# Mutational analysis of a minibinder against an XRE-family regulator

The starting design was a helical minibinder of 74 residues that rested its first two helices against a bacterial transcriptional regulator of the XRE family. All structures and outcomes described here were computed, and binding was never measured.

Target sequence: MKKQVEMCLGDQIRSERYRKNLSQLSLSQQCGLHRSYIGLIERGEKNITVINCMKVANALGISLSELIARVESSLISRDCLAEVS

Starting design: SEEEEVAELKEEILELFKEADKHGAGISELWPILVFLARAGDDPELLREAKRMLRRKIAIVIAEQEEEEEEENQ

Co-folded model of the target and the binder:
């Protein structure tokens, strides 16, 4: 449960970073976090604070609400596929 | 006005997230409240409910920390 939220969040952040053509370094500079911390977040290895998550979302040009909605949608899809298979 | 109330509620919720962070409650712990907030939009009644949920969560976290400190001091 906890790991699934962190993994899906990381996936959504990485996907949006690619869409914006940003490196992990560029994203870290825009949100004021360390590059290694961005790497941990994208790999689902960090339980990010809400405030830091908001900084990342803002740097990606999306609201925290939109990011949360995308993650929740992704979680539901994964659960649905696992149930079927 | 309703717009002013919504802005104030959102600012208060932001401050509550900062408080939750100080007590070690991150994305995983706050996920149900975050999902509720993402669906609330600018509805002031839903924003008030989210604020109540967040205050309750913070109070629970603080109480659990106080119980742990008392057990360690025995």
């Amino acid at each position: 449960m906890k790991k699934q939220v962190e993994m899906c969040l990381g996936d959504q952040i990485r996907s949006e970073r690619y869409r914006k053509n940003l490196s992990q370094l560029s994203l870290s500079q825009q949100c004021g976090l360390h590059r290694s911390y961005i790497g941990l977040i994208e790999r689902g290895e960090k339980n990010i604070t809400v405030i830091n998550c908001m900084k990342v979302a803002n740097a990606l040009g999306i609201s925290l609400s939109e990011l949360i909605a995308r993650v929740e949608s992704s979680l539901i899809s994964r659960d649905c596929l696992a149930e079927v298979s | 006005s309703e717009e002013e109330e919504v802005a104030e509620l959102k600012e208060e919720i932001l401050e509550l997230f900062k408080e939750a962070d100080k007590h070690g409650a991150g994305i995983s712990e706050l996920w149900p409240i975050l999902v509720f907030l993402a669906r609330a939009g600018d509805d002031p009644e839903l924003l008030r409910e989210a604020k109540r949920m967040l205050r309750r969560k913070i109070a629970i976290v603080i109480a659990e920390q106080e119980e742990e400190e008392e057990e360690e001091n025995q």

On the binder's first helix, Leu14, Phe17, Lys18 and Asp21 met target Met54, Val50, Ile51 and Thr49, respectively. Binder Ile27, Ser28 and Glu29, early in the second helix, engaged the target's Asn47 loop and N-terminal helix. Further along, Trp31, Leu34, Val35 and Ala38 covered the surface around target Ile68 and Glu72.

## 1. L34I+A38G

L34I+A38G was predicted to be severely damaging. Binder Leu34 had touched target Val50 and Ile68, whereas isoleucine reached only Ile68. Gly38 gave up alanine's contacts with target Ser65 and Ile68, and binder Trp31 lost its hydrogen bond to target Glu72. Sparser packing and glycine's poor helix propensity may both have contributed.

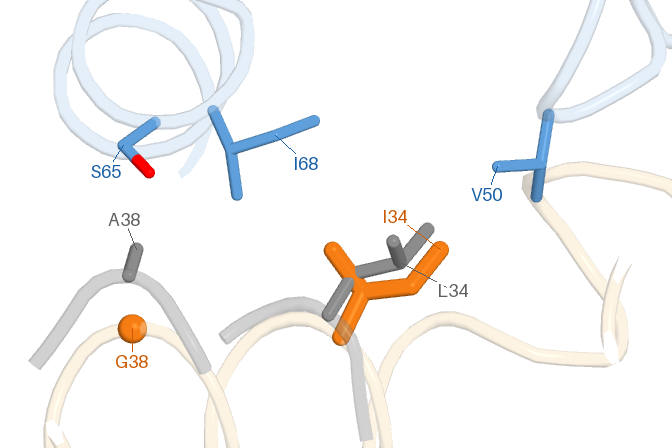
L34I+A38G beside target Val50, Ser65 and Ile68, with old side chains in gray, new ones in orange and target residues in blue. Each close-up shows one of several predicted models, with close polar atoms joined by dashes; the text counts only contacts that most of the models share.

## 2. F17M+E29V

The prediction for F17M+E29V was neutral: the pair was tolerated but not retained. Met17 took over phenylalanine's contact with target Val50. Val29 lost the salt bridge to target Lys2 and the hydrogen bond to Asn47, and binder Ser28 released target Glu6. New hydrogen bonds from binder Asp21 to the backbone of target Val50 and Ile51 may have compensated.

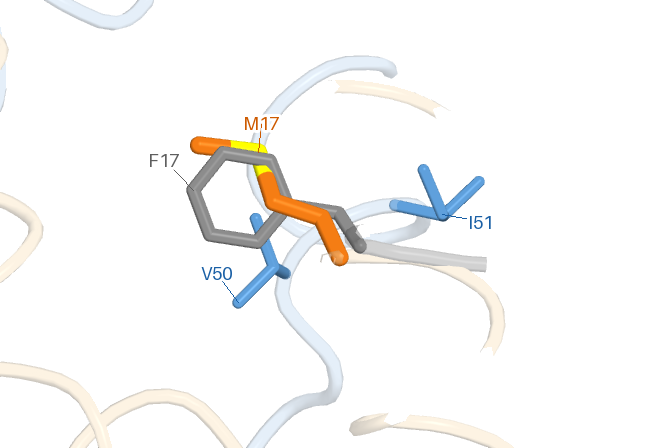
F17M near target Val50 and Ile51.

## 3. L14N+V35Y

L14N+V35Y was predicted to be damaging. Binder Leu14 had rested on target Met54, which the polar Asn14 only grazed, while Tyr35 lay against target Glu72 as valine had. Weaker hydrophobic contact at position 14 was a plausible cause, although binder Phe17 now reached Met54.

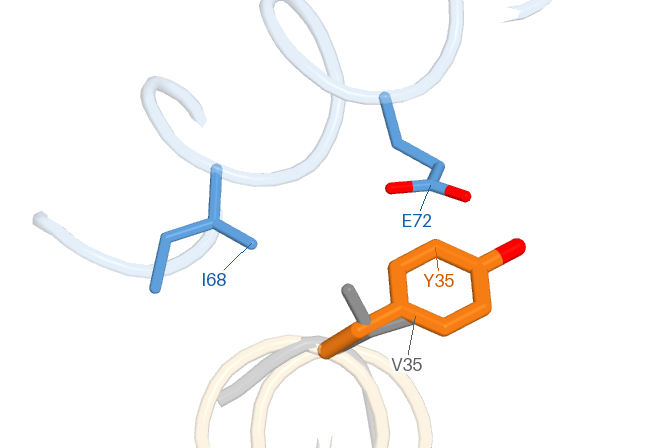
V35Y with target Ile68 and Glu72.

## 4. E29D+E68A

Predicted to be advantageous, E29D+E68A replaced the starting design as the parent sequence. The shorter Asp29 preserved the salt bridge to target Lys2 and the hydrogen bond to Asn47, and neighbouring binder Ser28 gained packing against target Glu6. Binder position 68, on the third helix, made no lasting target contact before or after. Asp29 therefore seemed the likelier contributor, though it was not tested alone.

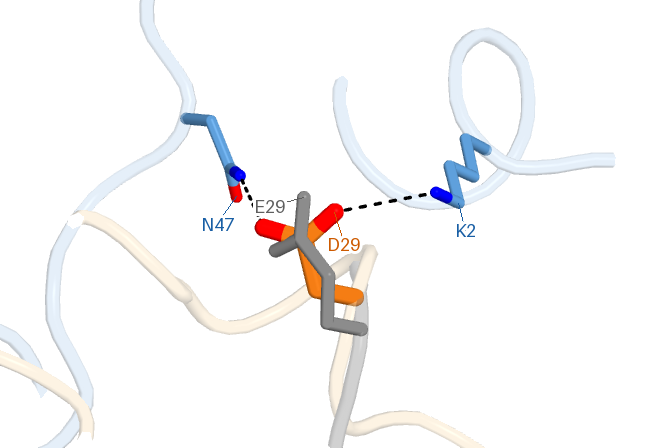
E29D beside target Lys2 and Asn47.

## 5. F17E+S28L

Against the new parent sequence, F17E+S28L was predicted to be damaging. Glu17 still touched target Val50 but brought a charge to a nonpolar contact. Leu28 could not make serine's side-chain hydrogen bonds to target Glu6 and Asn47. Binder Asp29 also lost its salt bridge, although another formed between binder Arg39 and target Glu72.

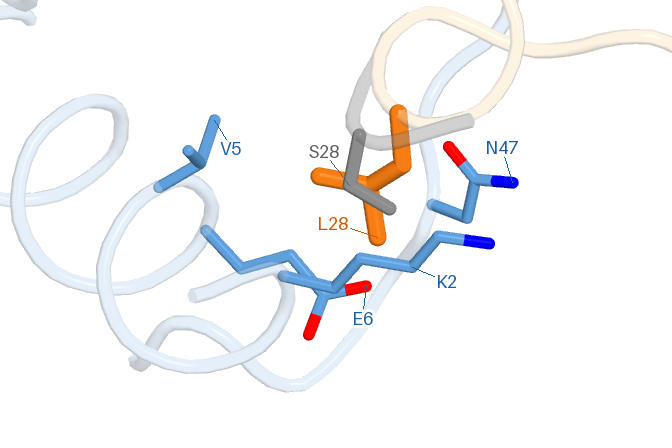
S28L among target Lys2, Val5, Glu6 and Asn47.

## 6. D29E+V35A

A damaging effect was predicted for D29E+V35A. The restored Glu29 bonded to target Asn47 but missed Lys2, and binder Ser28 no longer packed against target Glu6. Ala35, like valine, touched target Glu72. The result fitted a preference for the shorter acid, without excluding a cost from shrinking residue 35.

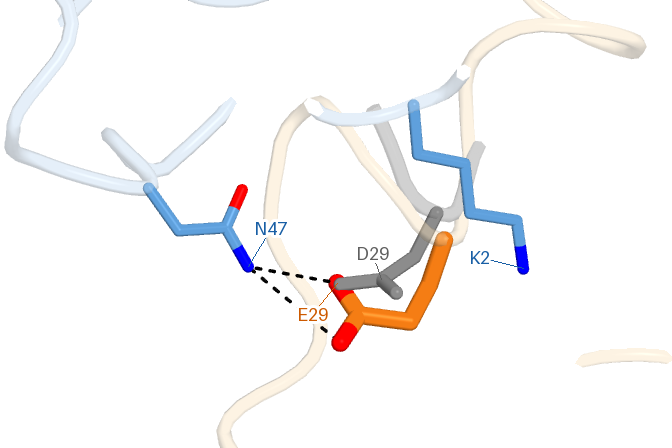
D29E with target Lys2 and Asn47.

## 7. I27H+L34A

The I27H+L34A mutant was predicted to be severely damaging. Binder Ile27 had nestled among target Leu9, Ile48, Val50 and Cys53, and Leu34 had spanned Val50 and Ile68. The mutant could not be placed reliably, so its contacts were unknown. A polar ring probably suited that nonpolar pocket poorly, and alanine offered little of leucine's surface.

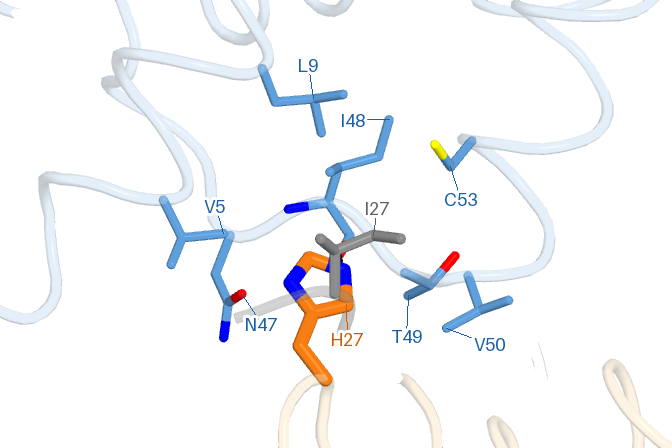
I27H amid target Leu9, Ile48, Val50 and Cys53.

## 8. D29V+L34K

For D29V+L34K, the predicted effect was severely damaging, and no dependable binding geometry emerged. Valine could not reproduce aspartate's polar bonds to target Lys2 and Asn47, but it had been tolerated in mutant 2. Suspicion thus fell mainly on Lys34, which would put a charge where leucine had met target Val50 and Ile68.

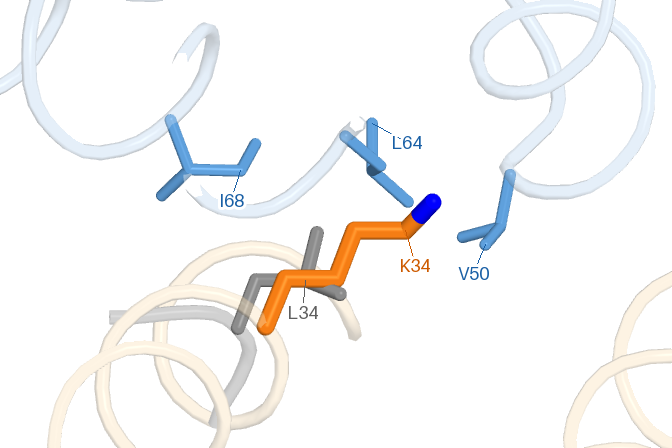
L34K overlaid on the parent's pose, near target Val50, Leu64 and Ile68.

## 9. D21E+S28L

D21E+S28L was predicted to be highly damaging. In the parent sequence, binder Asp21 hydrogen-bonded to the backbone of target Val50 and Ile51; the longer Glu21 kept only a contact with Thr49. Leu28 again removed serine's side-chain bonds, and binder Asp29 lost both target Lys2 and Asn47. Both Leu28 mutants lacked that salt bridge, suggesting that the bulky residue disturbed its neighbour.

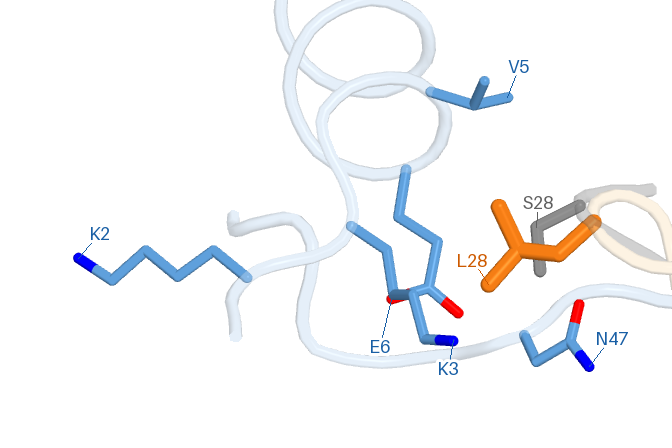
S28L near target Lys2, Lys3, Val5, Glu6 and Asn47.

## 10. D29G+L34A

Combining D29G with L34A was predicted to be severely damaging. Gly29 abandoned target Lys2 and Asn47, while Ala34 lost Val50 and scarcely reached Ile68. Binder Leu30 picked up target Val50, but this apparently could not offset the removal of both polar and hydrophobic contacts.

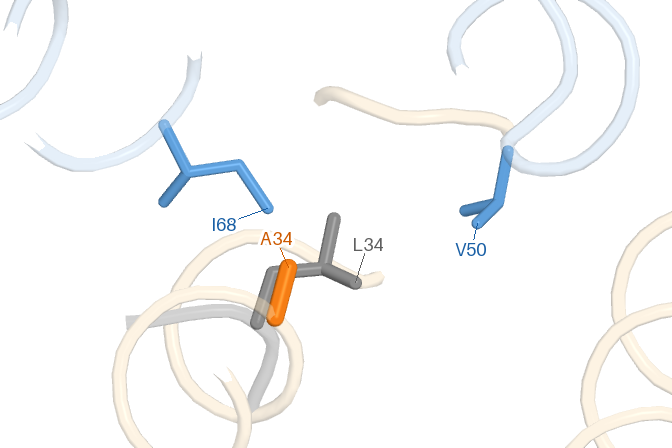
L34A opposite target Val50 and Ile68.

## 11. L34F+A38L

L34F+A38L came out as strongly damaging in the prediction. Phe34 retained target Val50 and Ile68, and Leu38 kept Ile68 while exchanging Ser65 for Ala69. Two larger side chains may have crowded the interface, but the contacts did not explain so large an effect.

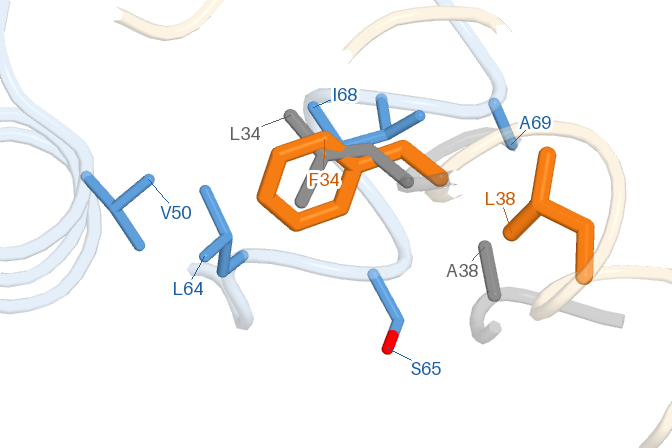
L34F+A38L against target Val50, Leu64, Ser65, Ile68 and Ala69.

## 12. D21A+I27V

D21A+I27V was predicted to be advantageous and joined E29D+E68A in the parent sequence. Val27 kept isoleucine's nonpolar partners and its backbone hydrogen bonds to target Asn47 and Ile48. Ala21 stayed on target Thr49 but lost aspartate's bonds to the target backbone, while binder Leu14 gained target Ile51. Smaller side chains may have allowed a closer fit, although neither mutation could be credited separately.

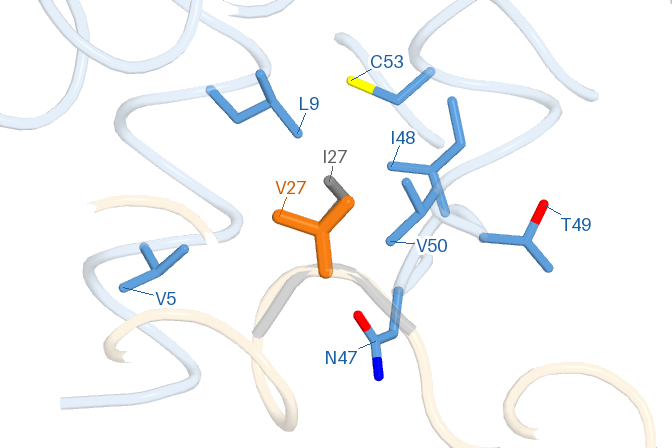
I27V with target Leu9, Asn47, Ile48, Val50 and Cys53.

## 13. L34Y+A38S

Relative to this parent sequence, L34Y+A38S was predicted to be severely damaging. Tyr34 left target Val50 and hydrogen-bonded to Glu72, while Ser38 lost target Ser65 and Ile68. Binder Leu14 and Phe17 also lost their packing, suggesting that the binder had shifted at the expense of its hydrophobic contacts.

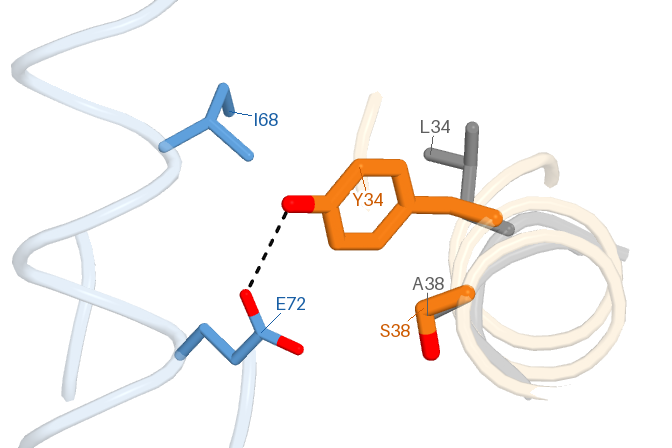
L34Y+A38S near target Ile68 and Glu72, with the old binder superposed on the new pose.

## 14. D29N+L34F

A strongly damaging outcome was predicted for D29N+L34F. The uncharged Asn29 held target Asn47 but lost the salt bridge to Lys2. Phe34 added target Leu64 to leucine's contacts, while binder Leu14 slipped off target Ile51. Lost charge, excess bulk or both could have been responsible.

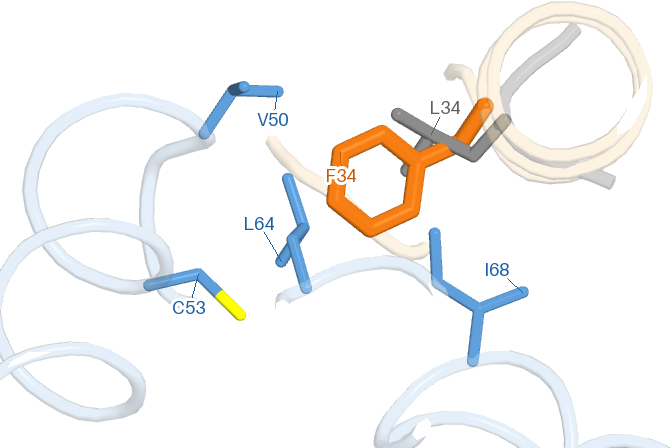
L34F among target Val50, Cys53, Leu64 and Ile68.

## 15. S28A+E72P

S28A+E72P was predicted to be tolerated, with no clear change, and the parent sequence was kept. Ala28 retained packing against target Lys2, Val5 and Glu6 and the backbone bond to Asn47, losing only the hydroxyl's bonds. Binder position 72 had no steady target contact in either form. Considered alongside the Leu28 mutants, this suggested that small size mattered more than the hydroxyl.

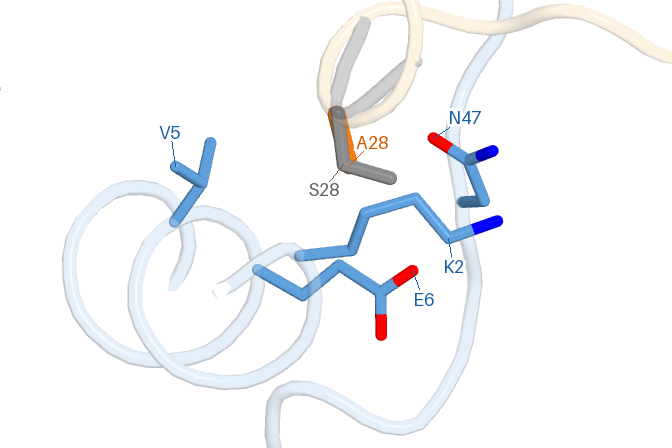
S28A beside target Lys2, Val5, Glu6 and Asn47.

## 16. A21D+D29E

The double reversion A21D+D29E was predicted to be damaging. Asp21 touched target Thr49, as alanine had, without recovering its former hydrogen bonds. Glu29 kept the polar links to target Lys2 and Asn47 and added packing against Lys2. The contacts offered no clear explanation for the decline.

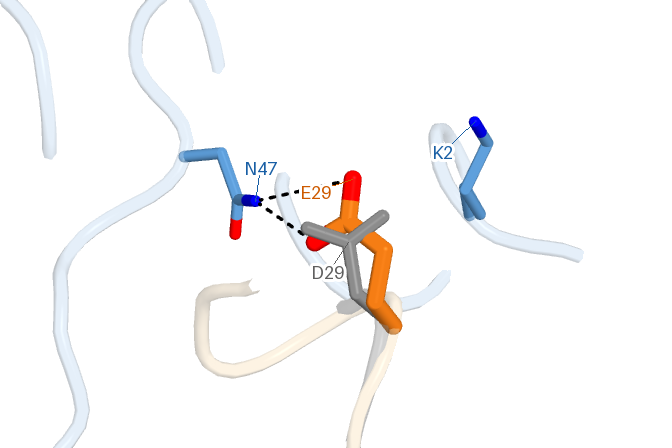
D29E facing target Lys2 and Asn47.

## 17. G26Y+L34P

G26Y+L34P was predicted to be severely damaging. In the binder's loop, Tyr26 covered target Asn47, Ile48 and Thr49, which glycine had only brushed. Pro34 kept target Ile68 but lost Val50, and binder Leu14 and Phe17 lost their packing. Proline, lacking a backbone hydrogen-bond donor, may have distorted the second helix.

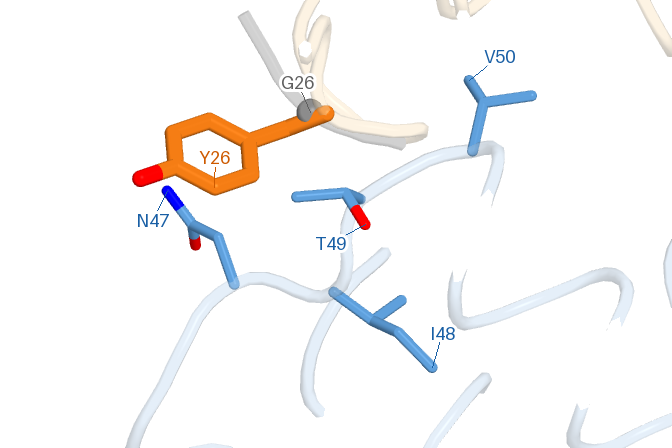
G26Y alongside target Asn47, Ile48, Thr49 and Val50.

## The final design and the target's preferences

The best design was mutant 12, which carried D21A+I27V+E29D+E68A. It was predicted to improve on the starting design, and its interface was modelled with confidence.

Final design: SEEEEVAELKEEILELFKEAAKHGAGVSDLWPILVFLARAGDDPELLREAKRMLRRKIAIVIAEQEEAEEEENQ

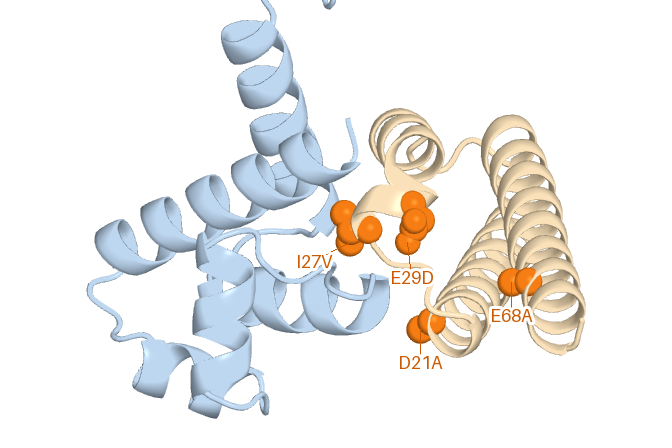
The final complex, with the target in pale blue, the binder in pale orange and side chains that differ from the start as orange spheres.

The predictions favored a closely fitted hydrophobic face with a polar edge. Leucine was preferred at binder position 34, spanning target Val50 and Ile68. Every replacement there, whether smaller, β-branched, aromatic, charged or proline, was severely damaging, although each came with a second mutation. Valine or isoleucine suited position 27, in the pocket by target Leu9 and Cys53. Binder Trp31 made broad contacts but was never varied.

At the edge, the predictions favored aspartate at binder position 29, facing target Lys2 and Asn47, and a small residue such as serine or alanine at 28. Nonpolar side chains completed the binder's face: Leu14, phenylalanine or methionine at 17, Ala21 (alongside Val27), Val35 and Ala38. Within the limits of paired mutations, the predictions argued against replacing Leu34, adding bulk at 28 or 38, and placing polar side chains at 14, 17 or 27.